Client: The target is the C2 domain of tricalbin-2 from Saccharomyces cerevisiae.

Target sequence: PPFSLQLNIPQLLSKTGLPIGVLEIKVKNAHGLRKLVGMIKKTVDPYLTFELSGKIVGKTKVFKNSANPVWNESIYILLQSFTDPLTIAVYDKRETLSDKKMGTVIFNLNKLHANHYHKNEKVH

Starting minibinder: MSERITYREVSGKRVAVFEKPVRLEKDDDGDYVIFVIRIYFYDSDGSEYVFLTPEEIEEILKE

The predicted pose of the binder on its target:
């Protein structure tokens, strides 16, 4: 299939210079995303953000009113280094309040860099 | 949630493809998000990274 509409390689390169890597994040789906309001569990309007070096570098679309969103969305990020951690967070989109973070994970790109130097090992 | 590294050839150079399926647990029991992370970079002989050109990025992502 063609590249995502949110990936504009020439424009990104004019702002950052040539990358040393490309990060592709395929966001599949989620299960059981609900929030508690009093004693009632309610559905959310979830989306994900992707952060490097304290800046948001990508977001999924908001999947409205669902505990089981299916984004099936690819996010592309051009990497200038492998040293900064990637922070992935799930938010509930809120119309009149700050969006609520529902969860987070930090992915350490440095581990990939270490594996890179083992290229002469047999890898299957 | 196994990670793996595979390799492709692009423009006469070897591209490493790191792939990791990830499950992010929400702050409630049993709730999660599923995604797959892939990282593409040229596998080099030396101590320095190799830059990707726009054409190479497009070719790498065609699949």

Consultant: Every structure here is predicted, and every effect on binding is judged from those models rather than measured.

Client: The first trial is R38T, in the binder's third strand. What happens?

Consultant: It is predicted to weaken binding severely. Binder Arg38 pairs its backbone with target Glu24, while its side chain lies against that glutamate and forms a salt bridge. With threonine, the complex has no reliable predicted arrangement. Threonine suits a strand, so the likely problem is the loss of arginine's reach and positive charge. The start remains the best design so far.

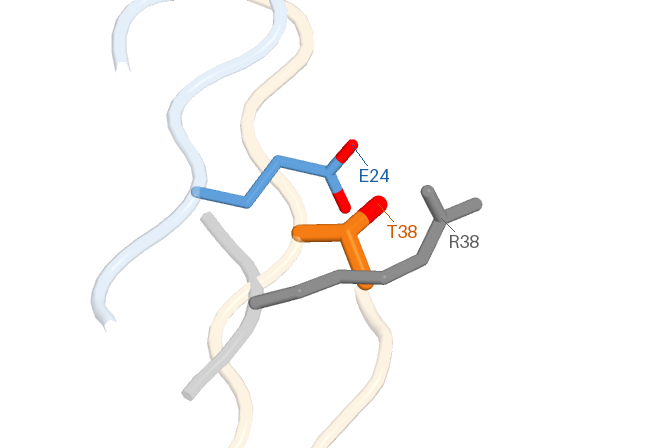
R38T is overlaid on the earlier pose beside target Glu24, with the old side chain gray, the new one orange and target residues blue. Throughout, dashed lines are the polar contacts of just the one model drawn; the text goes by what most predictions agree on, which may be fewer bonds.

Client: What about S44T, in a loop?

Consultant: Predicted affinity hardly moves. Binder Ser44 has no consistent partner on the target, and threonine, larger by a methyl group, only grazes target Tyr117. Serine stays.

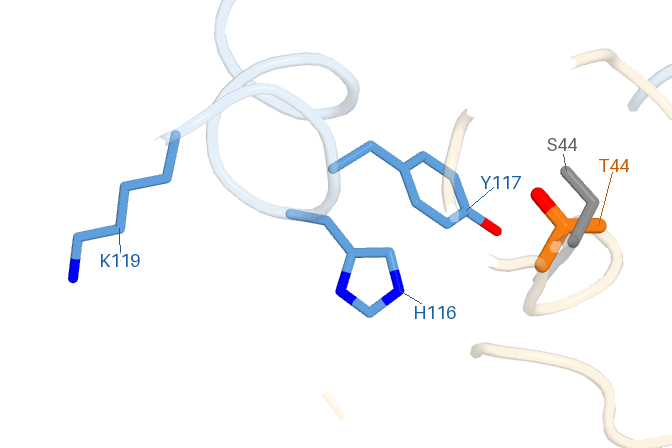
S44T is shown with target His116, Tyr117 and Lys119.

Client: And L52R, in the loop before the binder's helix?

Consultant: Predicted affinity falls sharply. Binder Leu52 makes a backbone hydrogen bond with target Pro19 and rests against Ile20 and Gly21. The arginine variant cannot be placed on the target with confidence, plausibly because this nonpolar patch offers nothing to compensate a charge drawn out of water. Leucine is kept.

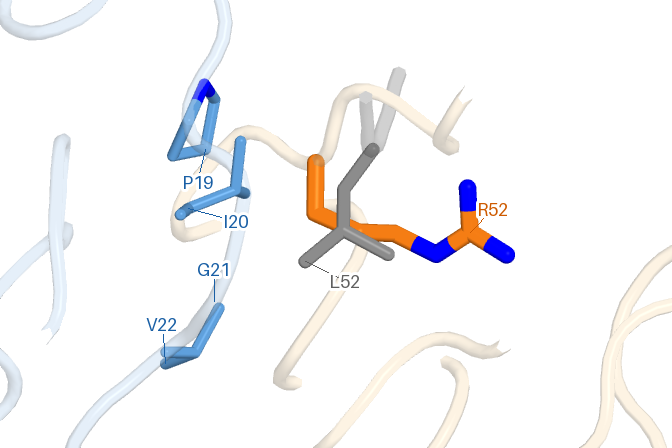
L52R is laid onto the earlier pose, with target Pro19, Ile20, Gly21 and Val22.

Client: How does the loop substitution D28E fare?

Consultant: It leaves predicted binding essentially unchanged. Glutamate keeps the charge and adds a little length, but neither side chain engages the target consistently. It is not adopted.

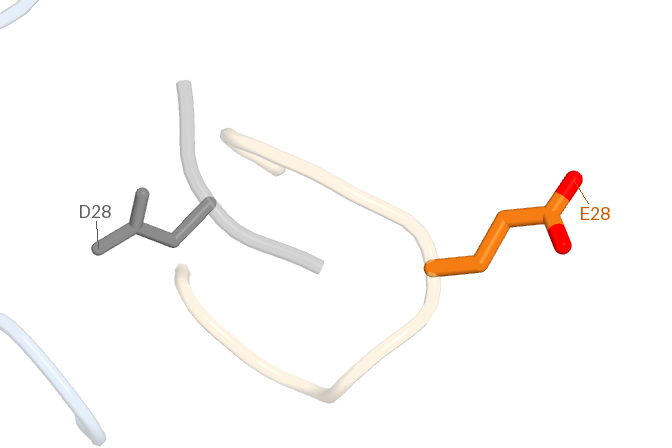
D28E is shown with the old binder laid onto the new pose and no target residue near enough to draw.

Client: D43L swaps a loop acid for a hydrophobic residue. What follows?

Consultant: It is predicted to destabilize the complex greatly. Binder Asp43 only brushes target His116, whereas leucine settles against it. Elsewhere, binder Ile34 loses its packing with target Lys28. These changes do not readily explain so large a drop, but they show that a closer local contact need not improve the whole. Aspartate stays.

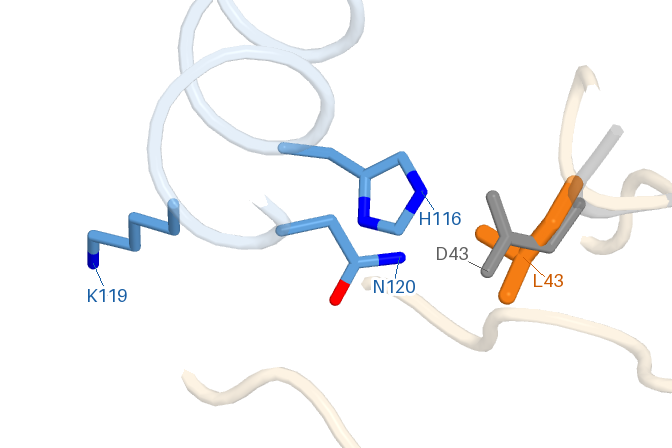
D43L appears with target His116, Lys119 and Asn120.

Client: What does Y40Q do in the third strand?

Consultant: The variant is a far poorer predicted binder. Binder Tyr40 pairs its backbone with target Val22, lies across Val22 and Glu24, and hydrogen-bonds to Glu24. With glutamine, no dependable bound structure emerges. Glutamine can form hydrogen bonds, so the inference is that tyrosine's broad ring or its reach matters. Tyrosine is retained.

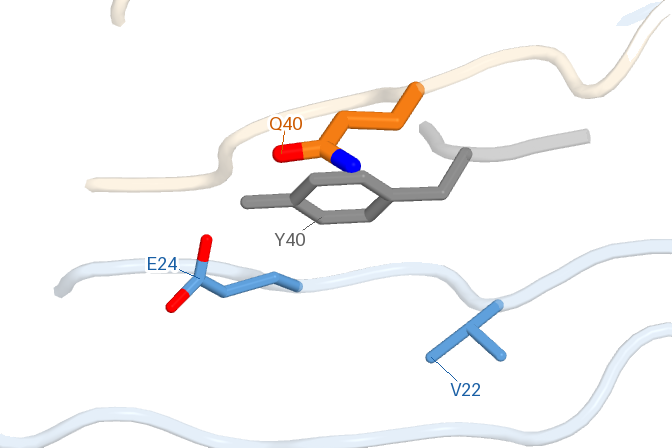
Y40Q is superimposed on the earlier pose next to target Val22 and Glu24.

Client: And D31E, just before that strand?

Consultant: It is predicted to impair binding badly. Binder Asp31 sits against target Gly32. The longer glutamate keeps that contact, reaches target Leu33 and hydrogen-bonds to the backbone of Arg34. Those gains leave the outcome unexplained, and aspartate stays.

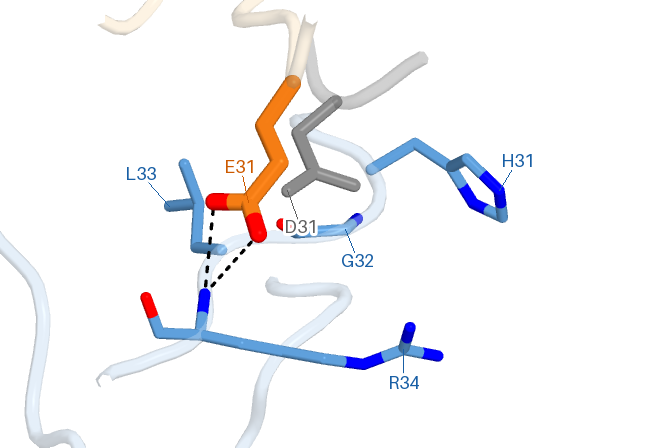
D31E is drawn with target His31, Gly32, Leu33 and Arg34.

Client: V50W puts a large ring in a loop. How does that trial go?

Consultant: Predicted affinity is about level. Valine and tryptophan alike only skim target Pro19 and Ile20, so the extra bulk appears to be tolerated without adding to the interface. Valine remains.

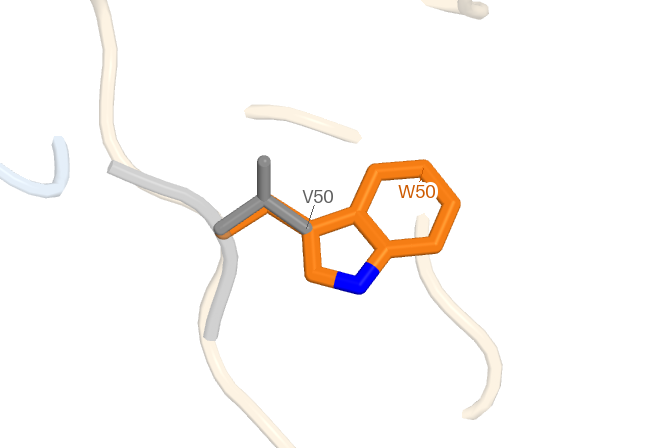
V50W is shown with no target residue close enough to include.

Client: What about I39R, in the third strand?

Consultant: It is predicted to weaken binding drastically. Binder Ile39 nestles against target Phe82 and Leu112, and the arginine variant yields no convincing complex. Burying a charge among such hydrophobic side chains is probably too costly. Isoleucine is kept.

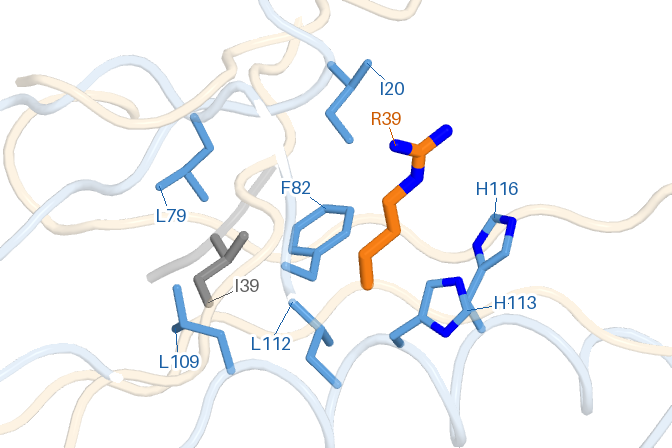
I39R is overlaid on the earlier pose among target residues including Leu79, Phe82, Leu109 and Leu112.

Client: Back at position 40, what comes of Y40A?

Consultant: Predicted affinity falls, though less than with glutamine. Alanine preserves the backbone hydrogen bond with target Val22 but gives up the tyrosine's side-chain contacts with Val22 and Glu24. Binder Ile34 also stops packing against target Lys28. Backbone pairing alone seems not to match what tyrosine supplies, and the substitution is dropped.

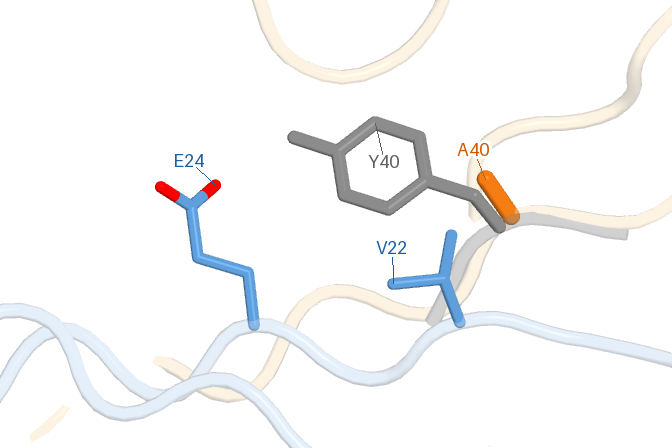
Y40A is shown beside target Val22 and Glu24.

Client: And V36A, along the same strand?

Consultant: This is a poorer predicted binder. Both residues pair with the backbone of target Lys26, but the packing of binder Ile34 against target Lys28 disappears. Valine favors strand geometry more than alanine does, so it may help hold this stretch in shape. It stays.

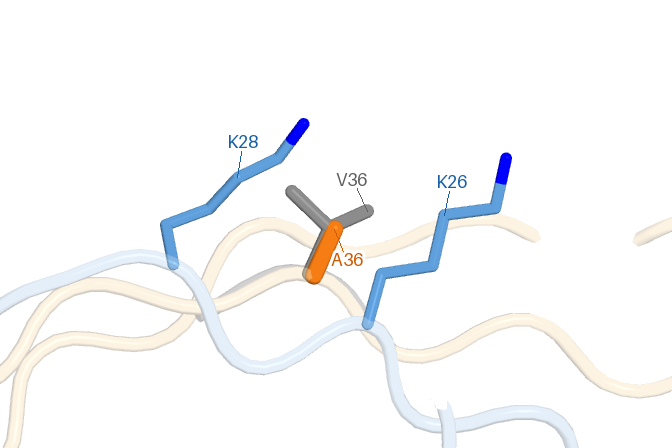
V36A appears with target Lys26 and Lys28.

Client: How does I39L compare with the best design so far?

Consultant: Predicted binding is much the same. Leucine keeps the binder's contact with target Phe82 and trades Leu112 for Leu23. Set beside the arginine result, this suggests that the site needs hydrophobic character but allows some freedom in branching. Isoleucine remains.

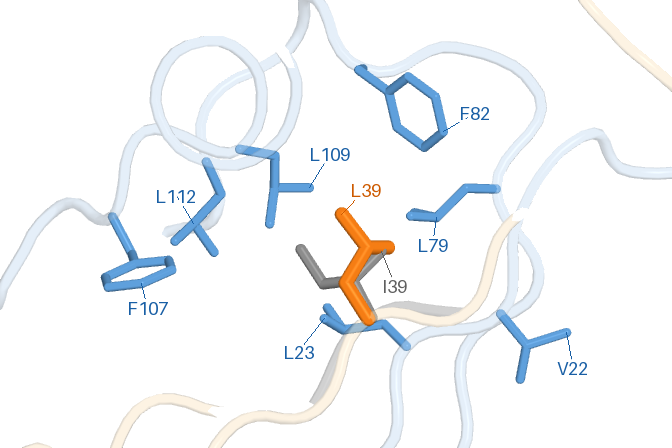
I39L is drawn among target residues including Leu23, Phe82, Phe107 and Leu112.

Client: What is the outcome of Y40V?

Consultant: It is predicted to destabilize the complex markedly. As with alanine, only the backbone bond to target Val22 survives at this position, and binder Ile34 loses its packing with target Lys28. The contacts do not say why valine fares worse than alanine. Still, polar, small and branched replacements all fall short, which points to the tyrosine side chain itself. The start is still the best design so far.

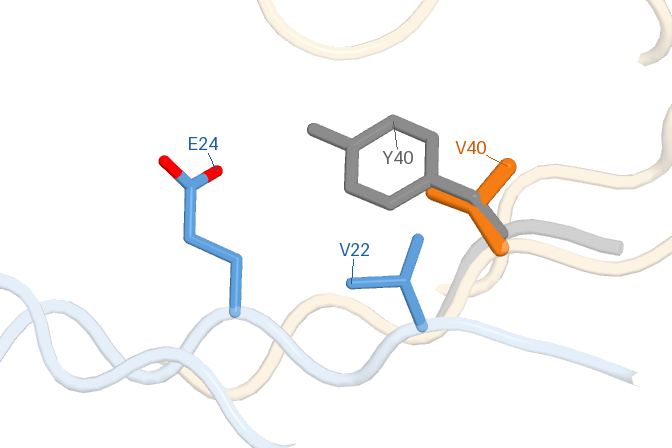
Y40V is pictured with target Val22 and Glu24.

Client: F35L replaces another aromatic residue in the third strand. What happens?

Consultant: It is predicted to strengthen binding. Binder Phe35 lies against target Ile25 and Ile88, while leucine retains only Ile88, so no added contact accounts for the gain. Perhaps a smaller, more flexible hydrophobic side chain fits more comfortably against these target strands. F35L is carried forward in the best design so far.

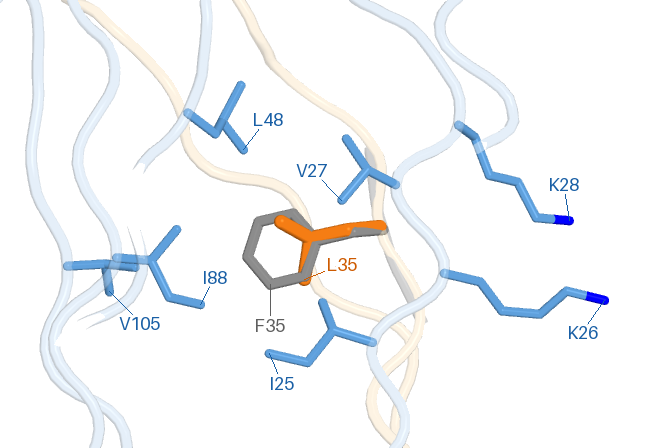
F35L is shown with target residues including Ile25, Val27, Leu48 and Ile88.

Client: On that background, what does the loop substitution E48F do?

Consultant: Predicted affinity falls steeply. Binder Glu48 has no lasting contact with the target, yet the phenylalanine variant has no trustworthy docked arrangement. The contacts offer no explanation, though replacing a charge with a greasy ring might disturb the binder's own loop. Glutamate is kept.

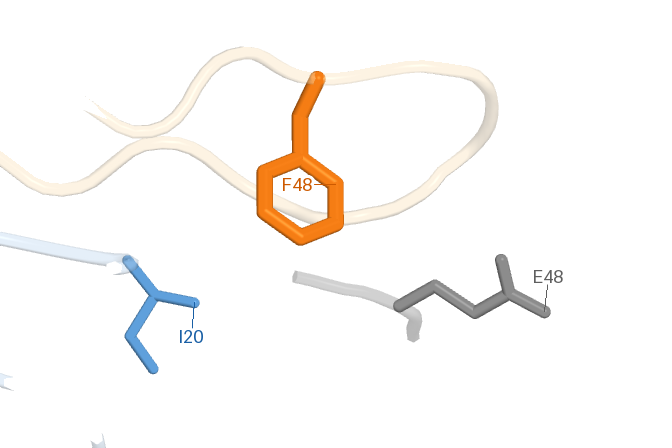
E48F is laid onto the earlier pose near target Ile20.

Client: And S44T, now alongside F35L?

Consultant: Again there is no appreciable change in predicted binding. Here binder Ser44 grazes target Tyr117, and threonine forms a hydrogen bond to it. Meanwhile binder Leu24 loses contact with target Val90, Gly103 and Thr104, which may offset that bond. Serine stays.

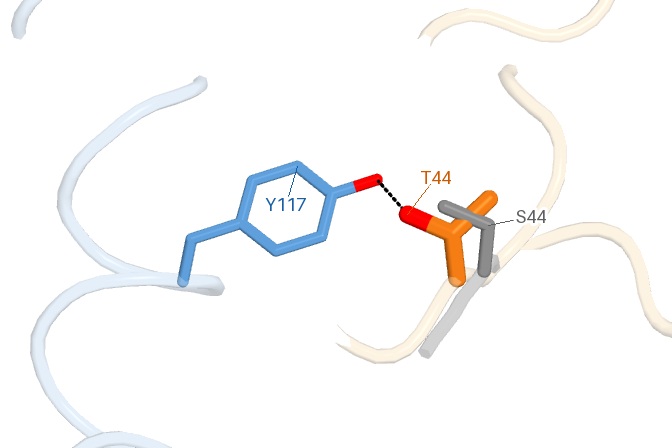
S44T is drawn next to target Tyr117.

Client: What about K26L, in the loop after the second strand?

Consultant: It is predicted to improve binding. Binder Lys26 leans on target Met102, whereas leucine sits against Val90 and Gly103, a nonpolar surface that probably suits an uncharged side chain. Elsewhere, binder Tyr49 gains a hydrogen bond to target His113, and binder Leu61 gains packing with target Val22. Binder Leu24 loses its packing with target Gly103 and Thr104, as does binder Tyr40 with target Glu24, so the benefit may not be purely local. K26L is carried forward.

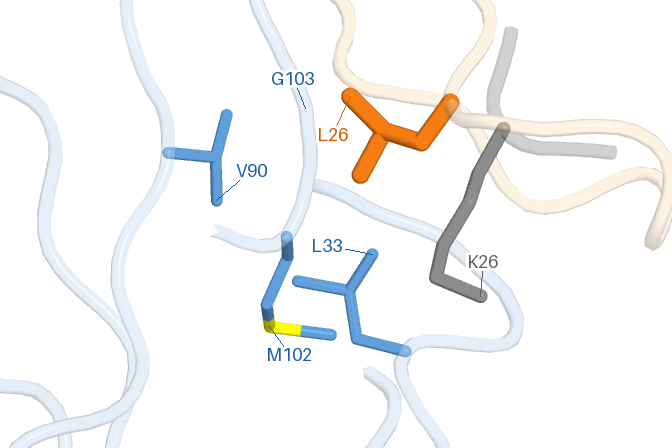
K26L appears with target Leu33, Val90, Met102 and Gly103.

Client: Which design is best overall?

Consultant: K26L/F35L is a far better predicted binder than the start, and its interface is modelled with confidence.

Final sequence: MSERITYREVSGKRVAVFEKPVRLELDDDGDYVILVIRIYFYDSDGSEYVFLTPEEIEEILKE

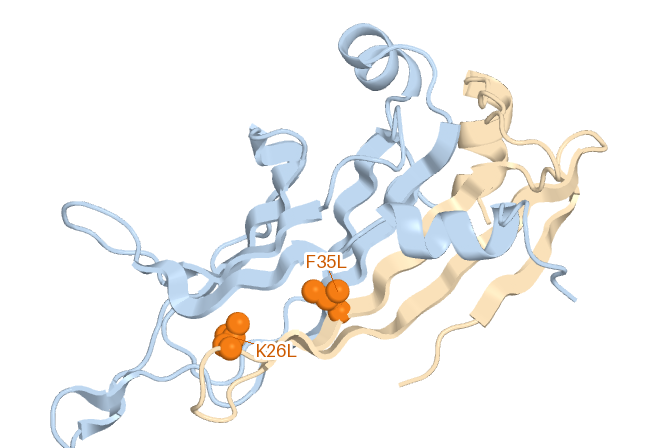
The whole final complex shows the target in pale blue and the binder in pale orange, with the K26L/F35L side chains as orange spheres.

Client: So what does this target want from a binder?

Consultant: The predictions favor a binder strand, residues 32 to 40, whose backbone pairs along the target from His31 to Val22. One face carries hydrophobic side chains: leucine in preference to phenylalanine at 35 against target Ile88, Ile37 against target Phe107, and isoleucine or leucine at 39 against target Phe82. On the other face, they favor valine over alanine at 36, with Arg38 and Tyr40 both engaging target Glu24. Outside the strand, they favor leucine at binder position 26 for target Val90 and Gly103, and at 52 for target Pro19 to Gly21.

The predictions argue against arginine at the hydrophobic binder positions 39 and 52, and against shortening Arg38 or Tyr40. They also favor leaving binder Asp31, Asp43 and Glu48 in place, although their contacts do not show why. The substitutions tried at 28, 44 and 50 make little difference, and extra contacts alone are a poor guide to predicted affinity.